Mutating a nanobody against an RNA recognition motif

The target is an RNA recognition motif (RRM), a common RNA-binding domain. The site spans a helix, the neighbouring beta strand and nearby loops.

Target sequence: MVKIFVGGLRPDVSELDLVMYISLYAQVNTIKVVRDKVTKRCKGYAFLEMASQAEAEKAVSMLNGETFSGQVLNIKISEEPAPAPKPYVKASKPYENRRPRS

Starting nanobody: QVQLVESGGGMVQPGGSLRLSCAASGFTISGGDNSWVRRAPGKGPEWVSTISGKGGSTSYADSVKGRFTISRDNAKNTLYLQMNSLKPEDTALYYCATEEEYGGDLYYHWGQGTQVTVSS

Predicted structure:
């Protein structure tokens, strides 16, 4: 439960693709891609909850400055706590059909 | 707290079957898409299957079509993967990946995985 910032993301980034890539190097518990509420396009960054401080450090060490989908990642550890759970009072449906399909 | 716990893995012979479970707590899995992803030894993660949050539409990687079936029990807040006709190349650590929409934001949660070993 250590939060990291991941910048350098394309507007069309997929949450699943990003998690699949980062999980090669470090154990991720949760990912939140920050998106414009109207267009649903990524604002260029995401927040991740890593399993531990060690996993967060591994993500930074292995991935900061590496290229993902043609852009250079900027990764740093956040000193803020992991996002707290909130009452689940409404689900807004994402319009996404961008998940991997075969 | 949000938690995903995969179970049901084990060792089976080629041609055998296993059913994986992913029990979710701290959020409702039917609110978004749910996926299985696997990581074979020495390889990167491979997407296996997705079931949509609405309507329950399913999709599969070509390598597992016709052999694997994804399903979800909303009352038990649990995702399943029925794996039939297992092959040695299906040997991997299988992860549950689930989507949660909260406050207009989309969160993806990732489990720790359950090991499947297909060996004669």

None of these binders has been made or tested, so all structures and binding effects are predictions. Residues are numbered sequentially along each chain, without an antibody scheme.

In the starting model, binder Tyr108 and Trp110 form backbone-to-backbone hydrogen bonds with target Ile31 and Asn29 in the strand, while their side chains rest against the helix. Each design mutates the current lead, initially this nanobody.

1. L106Q replaces a CDR3 leucine that only grazes target Ile31 and Lys32. It is predicted to be harmless, and the lead stays. Gln106 grazes the same residues, while the pose shifts and binder Asp105 loses its salt bridge to target Lys37, apparently at little cost.

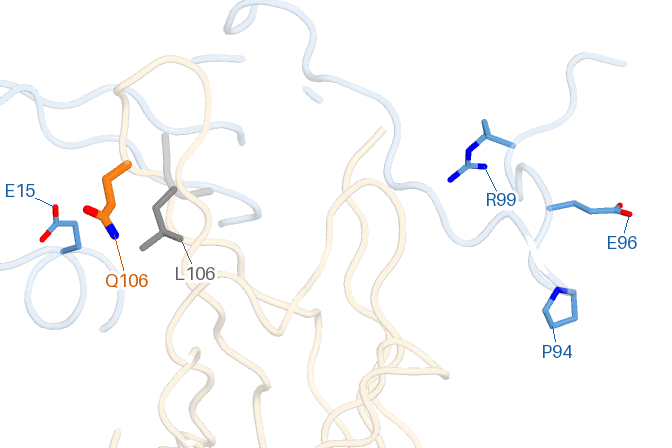
L106Q, with the old side chain gray, the new one orange, and target Glu15, Pro94, Glu96 and Arg99 blue. In every panel, a dashed line is a polar contact in that particular model; the text counts only contacts that most of the models share.

2. D33W changes a CDR1 aspartate with no lasting target contact, and L106R changes that lightly touching leucine. Predicted affinity falls sharply. The nanobody cannot be placed reliably on the target, so there are no contacts to show which mutation is responsible.

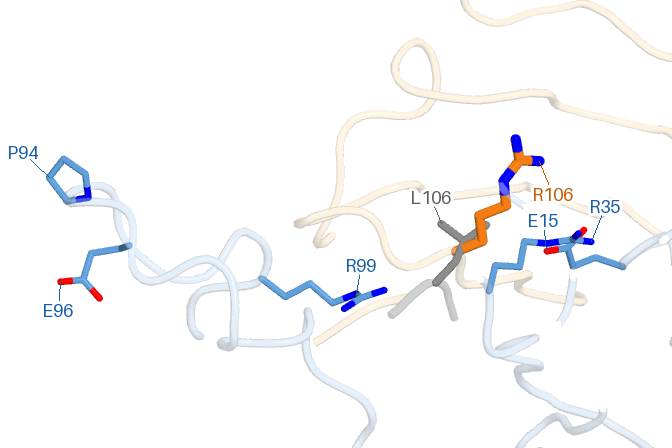
L106R, shown with target Glu15, Arg35, Glu96 and Arg99.

3. D33Y comes with H109Q, which replaces a CDR3 histidine that lies against target Thr30 and hydrogen-bonds to it. The pair is predicted to be very harmful. No dependable pose emerges. Losing the histidine, putting an aromatic ring at binder position 33, or both could be the cause.

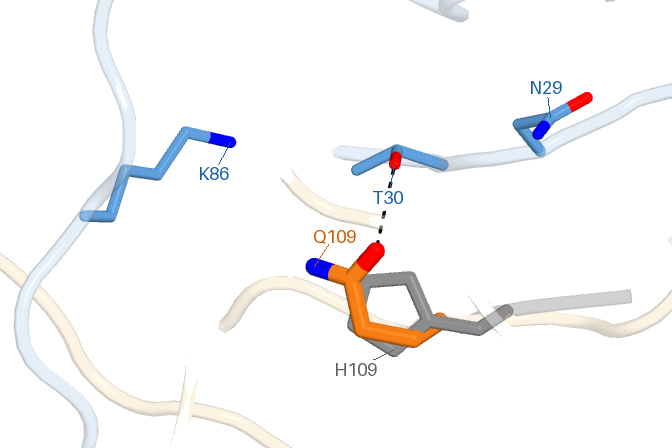
H109Q beside target Asn29, Thr30 and Lys86.

4. D105W replaces the CDR3 aspartate that sits against target Lys32 and forms salt bridges with it and Lys37. Predicted affinity falls steeply. In a shifted pose, Trp105 touches target Lys32, Val34 and Pro85, but this nonpolar contact seems a poor substitute for charge pairing.

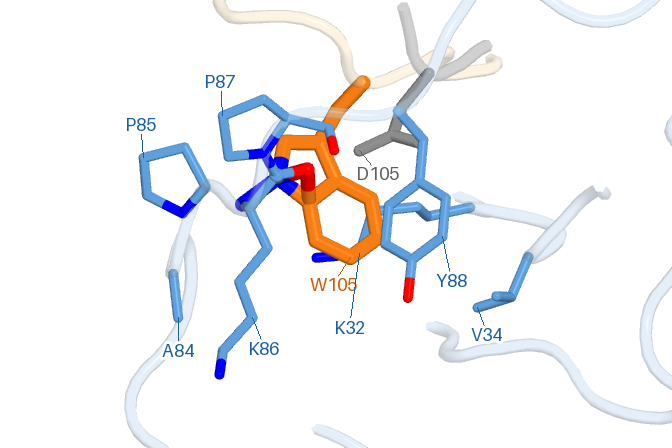
D105W near target Lys32, Val34 and Pro85, with the old binder laid onto the new pose.

5. H109S changes only the histidine that contacts target Thr30. The mutation is predicted to be strongly harmful, and the binding pose becomes uncertain. Serine can form hydrogen bonds, but is probably too short to supply the ring's reach and packing.

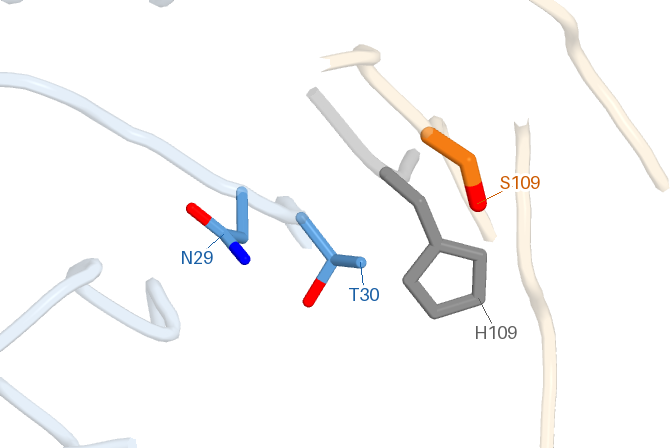
H109S next to target Asn29 and Thr30.

6. D105Y puts tyrosine in place of the aspartate paired with target Lys32 and Lys37. Predicted affinity falls. The pose moves, and Tyr105 lies against target Lys32 and Pro83 without salt bridges. As with tryptophan, the missing negative charge is the likely problem.

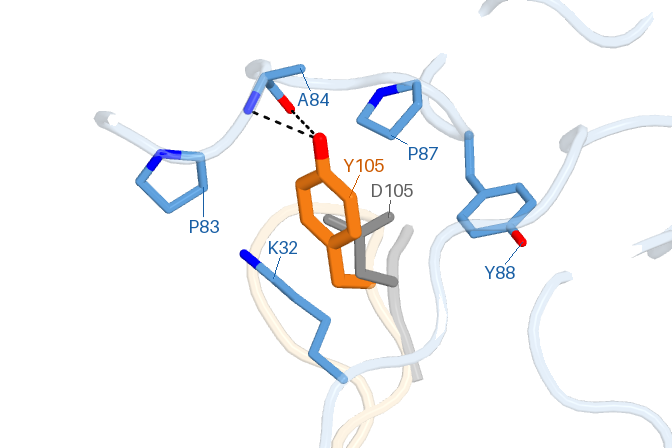
D105Y near target Lys32 and Pro83, with the old binder overlaid on the new pose.

7. E101N and G103W alter two CDR3 residues that make no consistent contact with the target. Together they are predicted to be harmless, and the lead is unchanged. The pose shifts, but neither new side chain engages the target, which may be why even a bulky tryptophan is tolerated.

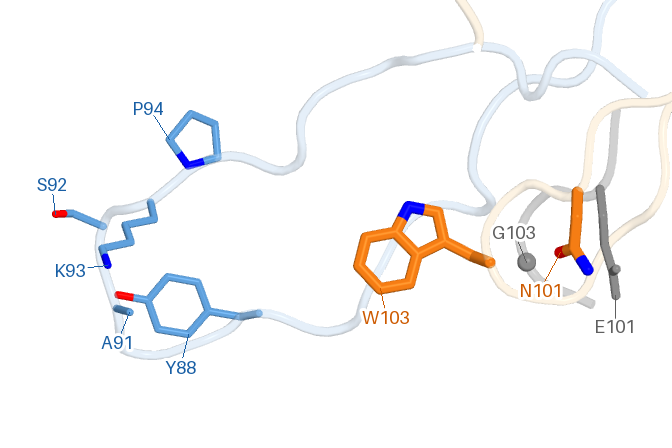
E101N and G103W, shown with target Tyr88, Ser92 and Lys93.

8. E101Y changes the same noncontacting glutamate on its own. Predicted affinity rises, and this design becomes the current lead. Tyr101 has no stable target contact either, but the pose adjusts and binder Tyr108 now reaches target Val19. The benefit may be indirect, through the way CDR3 sits.

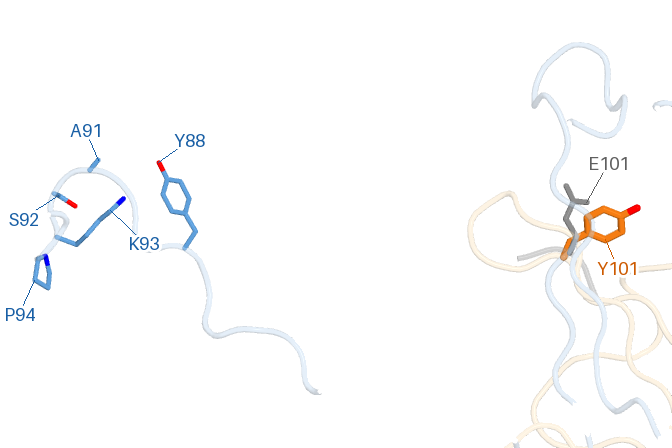
E101Y, shown with target Tyr88, Ala91 and Lys93.

9. S52T, made with Tyr101 carried forward, adds a methyl group to a CDR2 residue lacking regular target contact. Predicted affinity is essentially unchanged, so the lead stays. Despite a shift in pose, Thr52 also finds no partner on the target.

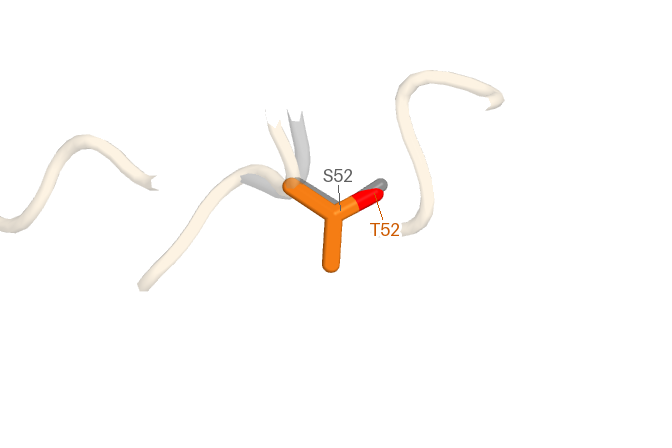
S52T, with the old binder laid onto the new pose and no target residue close enough to draw.

10. Y107Q removes a CDR3 ring that lies across target Thr30 and Lys32. This is predicted to be harmful. Gln107 keeps the contact with Thr30 but loses Lys32, suggesting that a broad ring covers these neighbouring strand side chains better than a flexible amide does.

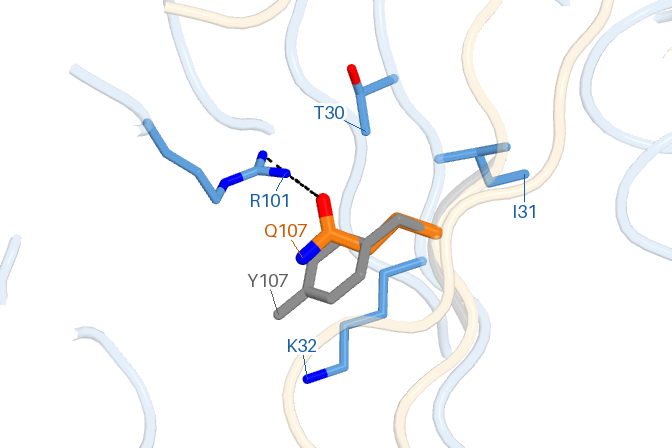
Y107Q against target Thr30, Ile31 and Lys32.

11. Y101E restores glutamate at a noncontacting position, while D105E lengthens the acid paired with target Lys32 and Lys37. Predicted affinity falls. Glu105 keeps both salt bridges, but the pose shifts and binder Leu106 loses a contact with target Glu15. Undoing E101Y could explain the drop, so Glu105 may not be at fault.

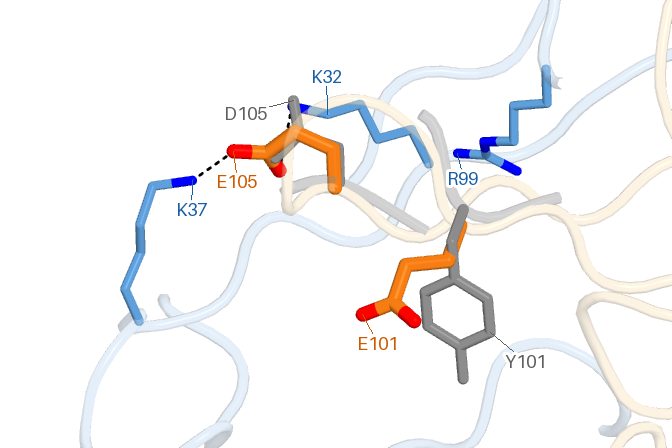
D105E and Y101E with target Lys32, Lys37 and Arg99, the old binder overlaid on the new pose.

12. Y108Q replaces the CDR3 tyrosine touching target Glu15, Leu16 and Val19, and H109Q replaces the histidine on target Thr30. The combination is predicted to be very harmful. Gln109 preserves the histidine's contacts. Gln108 keeps its backbone bond and touches target Glu15 and Ile31, but loses Leu16 and Val19, and the framework contacts rearrange as the pose moves. A polar group on this hydrophobic patch is a plausible cause, though the two mutations are not separated.

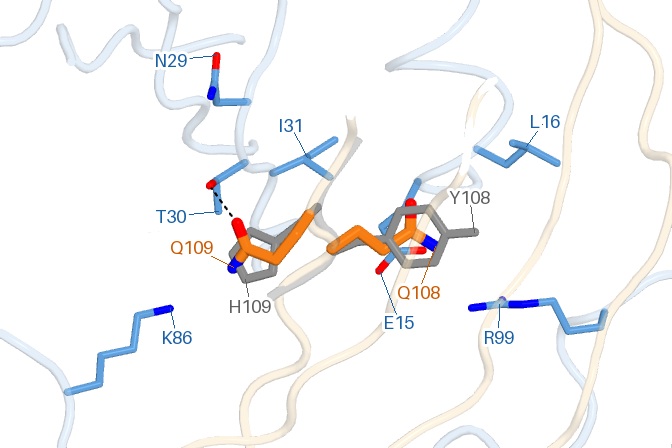
Y108Q and H109Q with target Glu15, Leu16, Thr30 and Ile31, the old binder laid onto the new pose.

13. Y107F takes the hydroxyl off the ring covering target Thr30 and Lys32. The change is predicted to be harmless, and the lead keeps tyrosine. Phe107 holds both contacts in a shifted pose. Read alongside Y107Q, this suggests that the ring matters and the hydroxyl is dispensable.

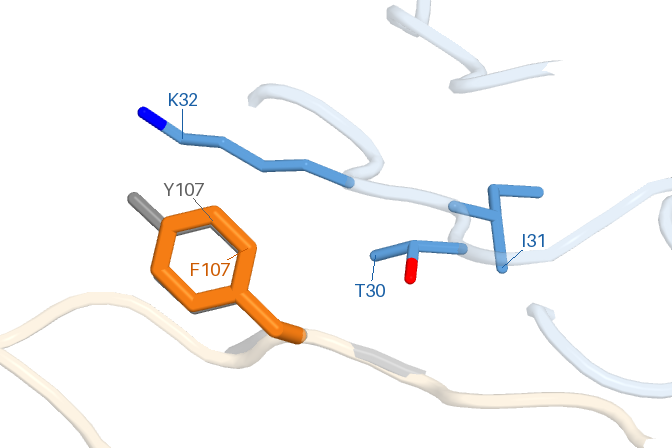
Y107F against target Thr30, Ile31 and Lys32.

14. Y108W enlarges the side chain resting on target Glu15, Leu16 and Val19. Predicted affinity falls. Trp108 retains Glu15, Leu16 and the backbone bond to target Ile31, but no longer meets Val19. The indole may be too bulky to settle between helix and strand.

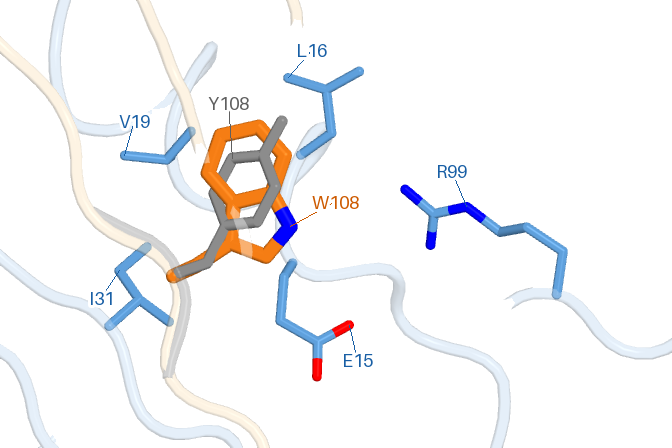
Y108W with target Glu15, Leu16, Val19 and Ile31, the old binder overlaid on the new pose.

15. K54G removes a CDR2 lysine with no persistent target contact, and Y108L replaces the tyrosine on target Glu15, Leu16 and Val19. Predicted affinity rises greatly, and both mutations join the current lead. Gly54 stays out of the interface. In the adjusted pose, Leu108 keeps the tyrosine's contacts and backbone bond, and also nestles against target Ile31. A compact hydrophobic side chain probably suits this aliphatic patch, although K54G may contribute.

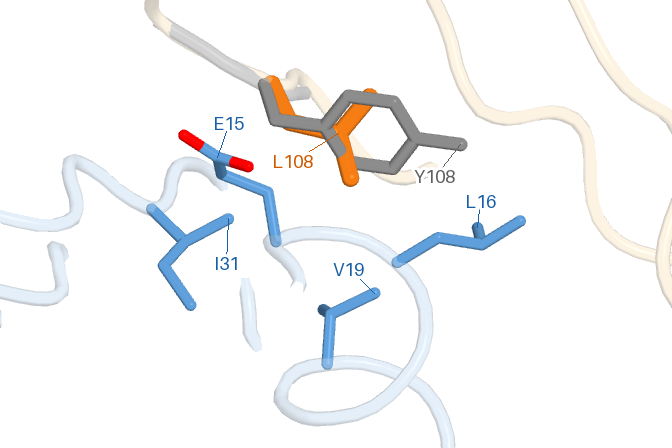
Y108L with target Glu15, Leu16, Val19 and Ile31, the old binder laid onto the new pose.

16. S57T in CDR2 and Y102K in CDR3 change residues that have no sustained target contact in the current lead. Predicted affinity holds level, and neither is kept. The pose shifts, but both replacements remain unengaged, consistent with these positions contributing little.

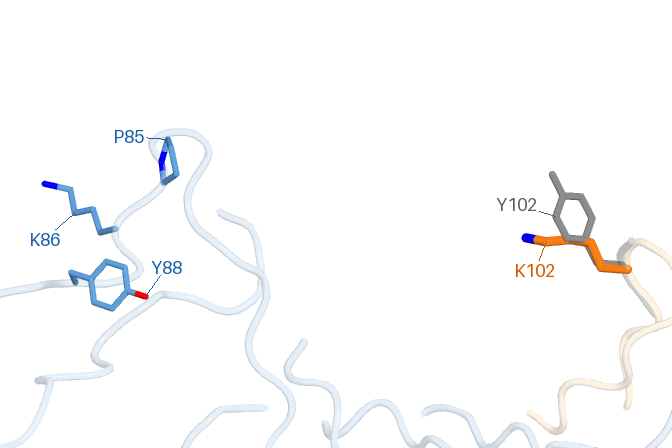
Y102K, shown with target Pro85, Lys86 and Tyr88.

17. Y101E reverts the noncontacting tyrosine, and L108Y reverts the leucine on target Glu15, Leu16, Val19 and Ile31, leaving only K54G from the earlier changes. Predicted affinity falls heavily. Tyr108 touches the same residues, but the pose moves. Glu101 meets target Lys93, and nearby binder residues pick up target Lys86, Pro87 and Tyr95. Meanwhile binder Arg39, Pro45 and Leu106 lose contacts with target Ser23, Leu24 and Glu15, respectively. A looser hold on the helix may explain the fall, and K54G alone appears insufficient for the earlier gain.

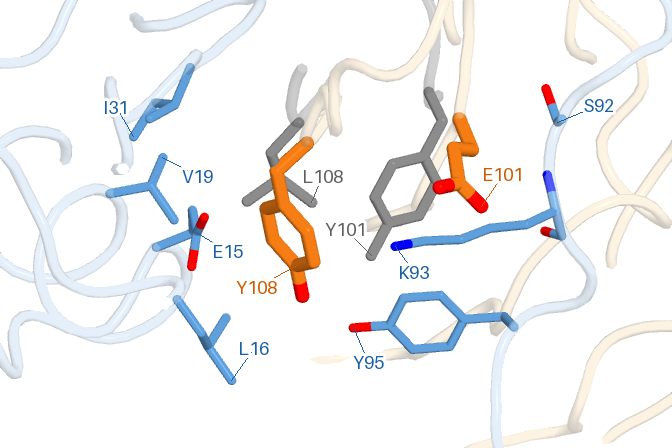
L108Y and Y101E with target Glu15, Leu16, Val19, Ile31 and Lys93.

The best overall is design 15, which carries K54G, E101Y and Y108L. Its predicted affinity is far above that of the starting nanobody, and its interface is modelled with confidence.

Final nanobody: QVQLVESGGGMVQPGGSLRLSCAASGFTISGGDNSWVRRAPGKGPEWVSTISGGGGSTSYADSVKGRFTISRDNAKNTLYLQMNSLKPEDTALYYCATEEYYGGDLYLHWGQGTQVTVSS

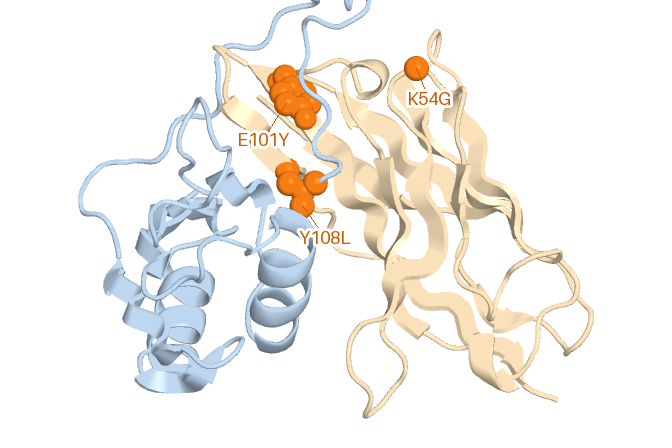
The final complex, with the target pale blue, the binder pale orange and the side chains that differ from the start as orange spheres.

The predictions favor a binder whose CDR3 runs along the target strand, with backbone hydrogen bonds from binder positions 108 and 110 to target Ile31 and Asn29. Binder framework residues Val37, Arg39, Pro45 and Trp110 cover the target helix around Met20, Ser23 and Leu24, though no design varies them.

Within CDR3, the models prefer aspartate at 105 to pair with target Lys32 and Lys37, tyrosine or phenylalanine at 107 to span target Thr30 and Lys32, and histidine at 109 against Thr30. At binder position 108, leucine looks the best match for target Leu16, Val19 and Ile31, with the caveat that it arrives together with K54G. Tyrosine is favored at 101 despite having no stable contact.

The predictions argue against aromatics at 105, glutamine at 107, tryptophan at 108 and serine at 109. Glutamine at 108 or 109, arginine at 106 and aromatics at 33 also deserve caution, although they appear only in paired mutations.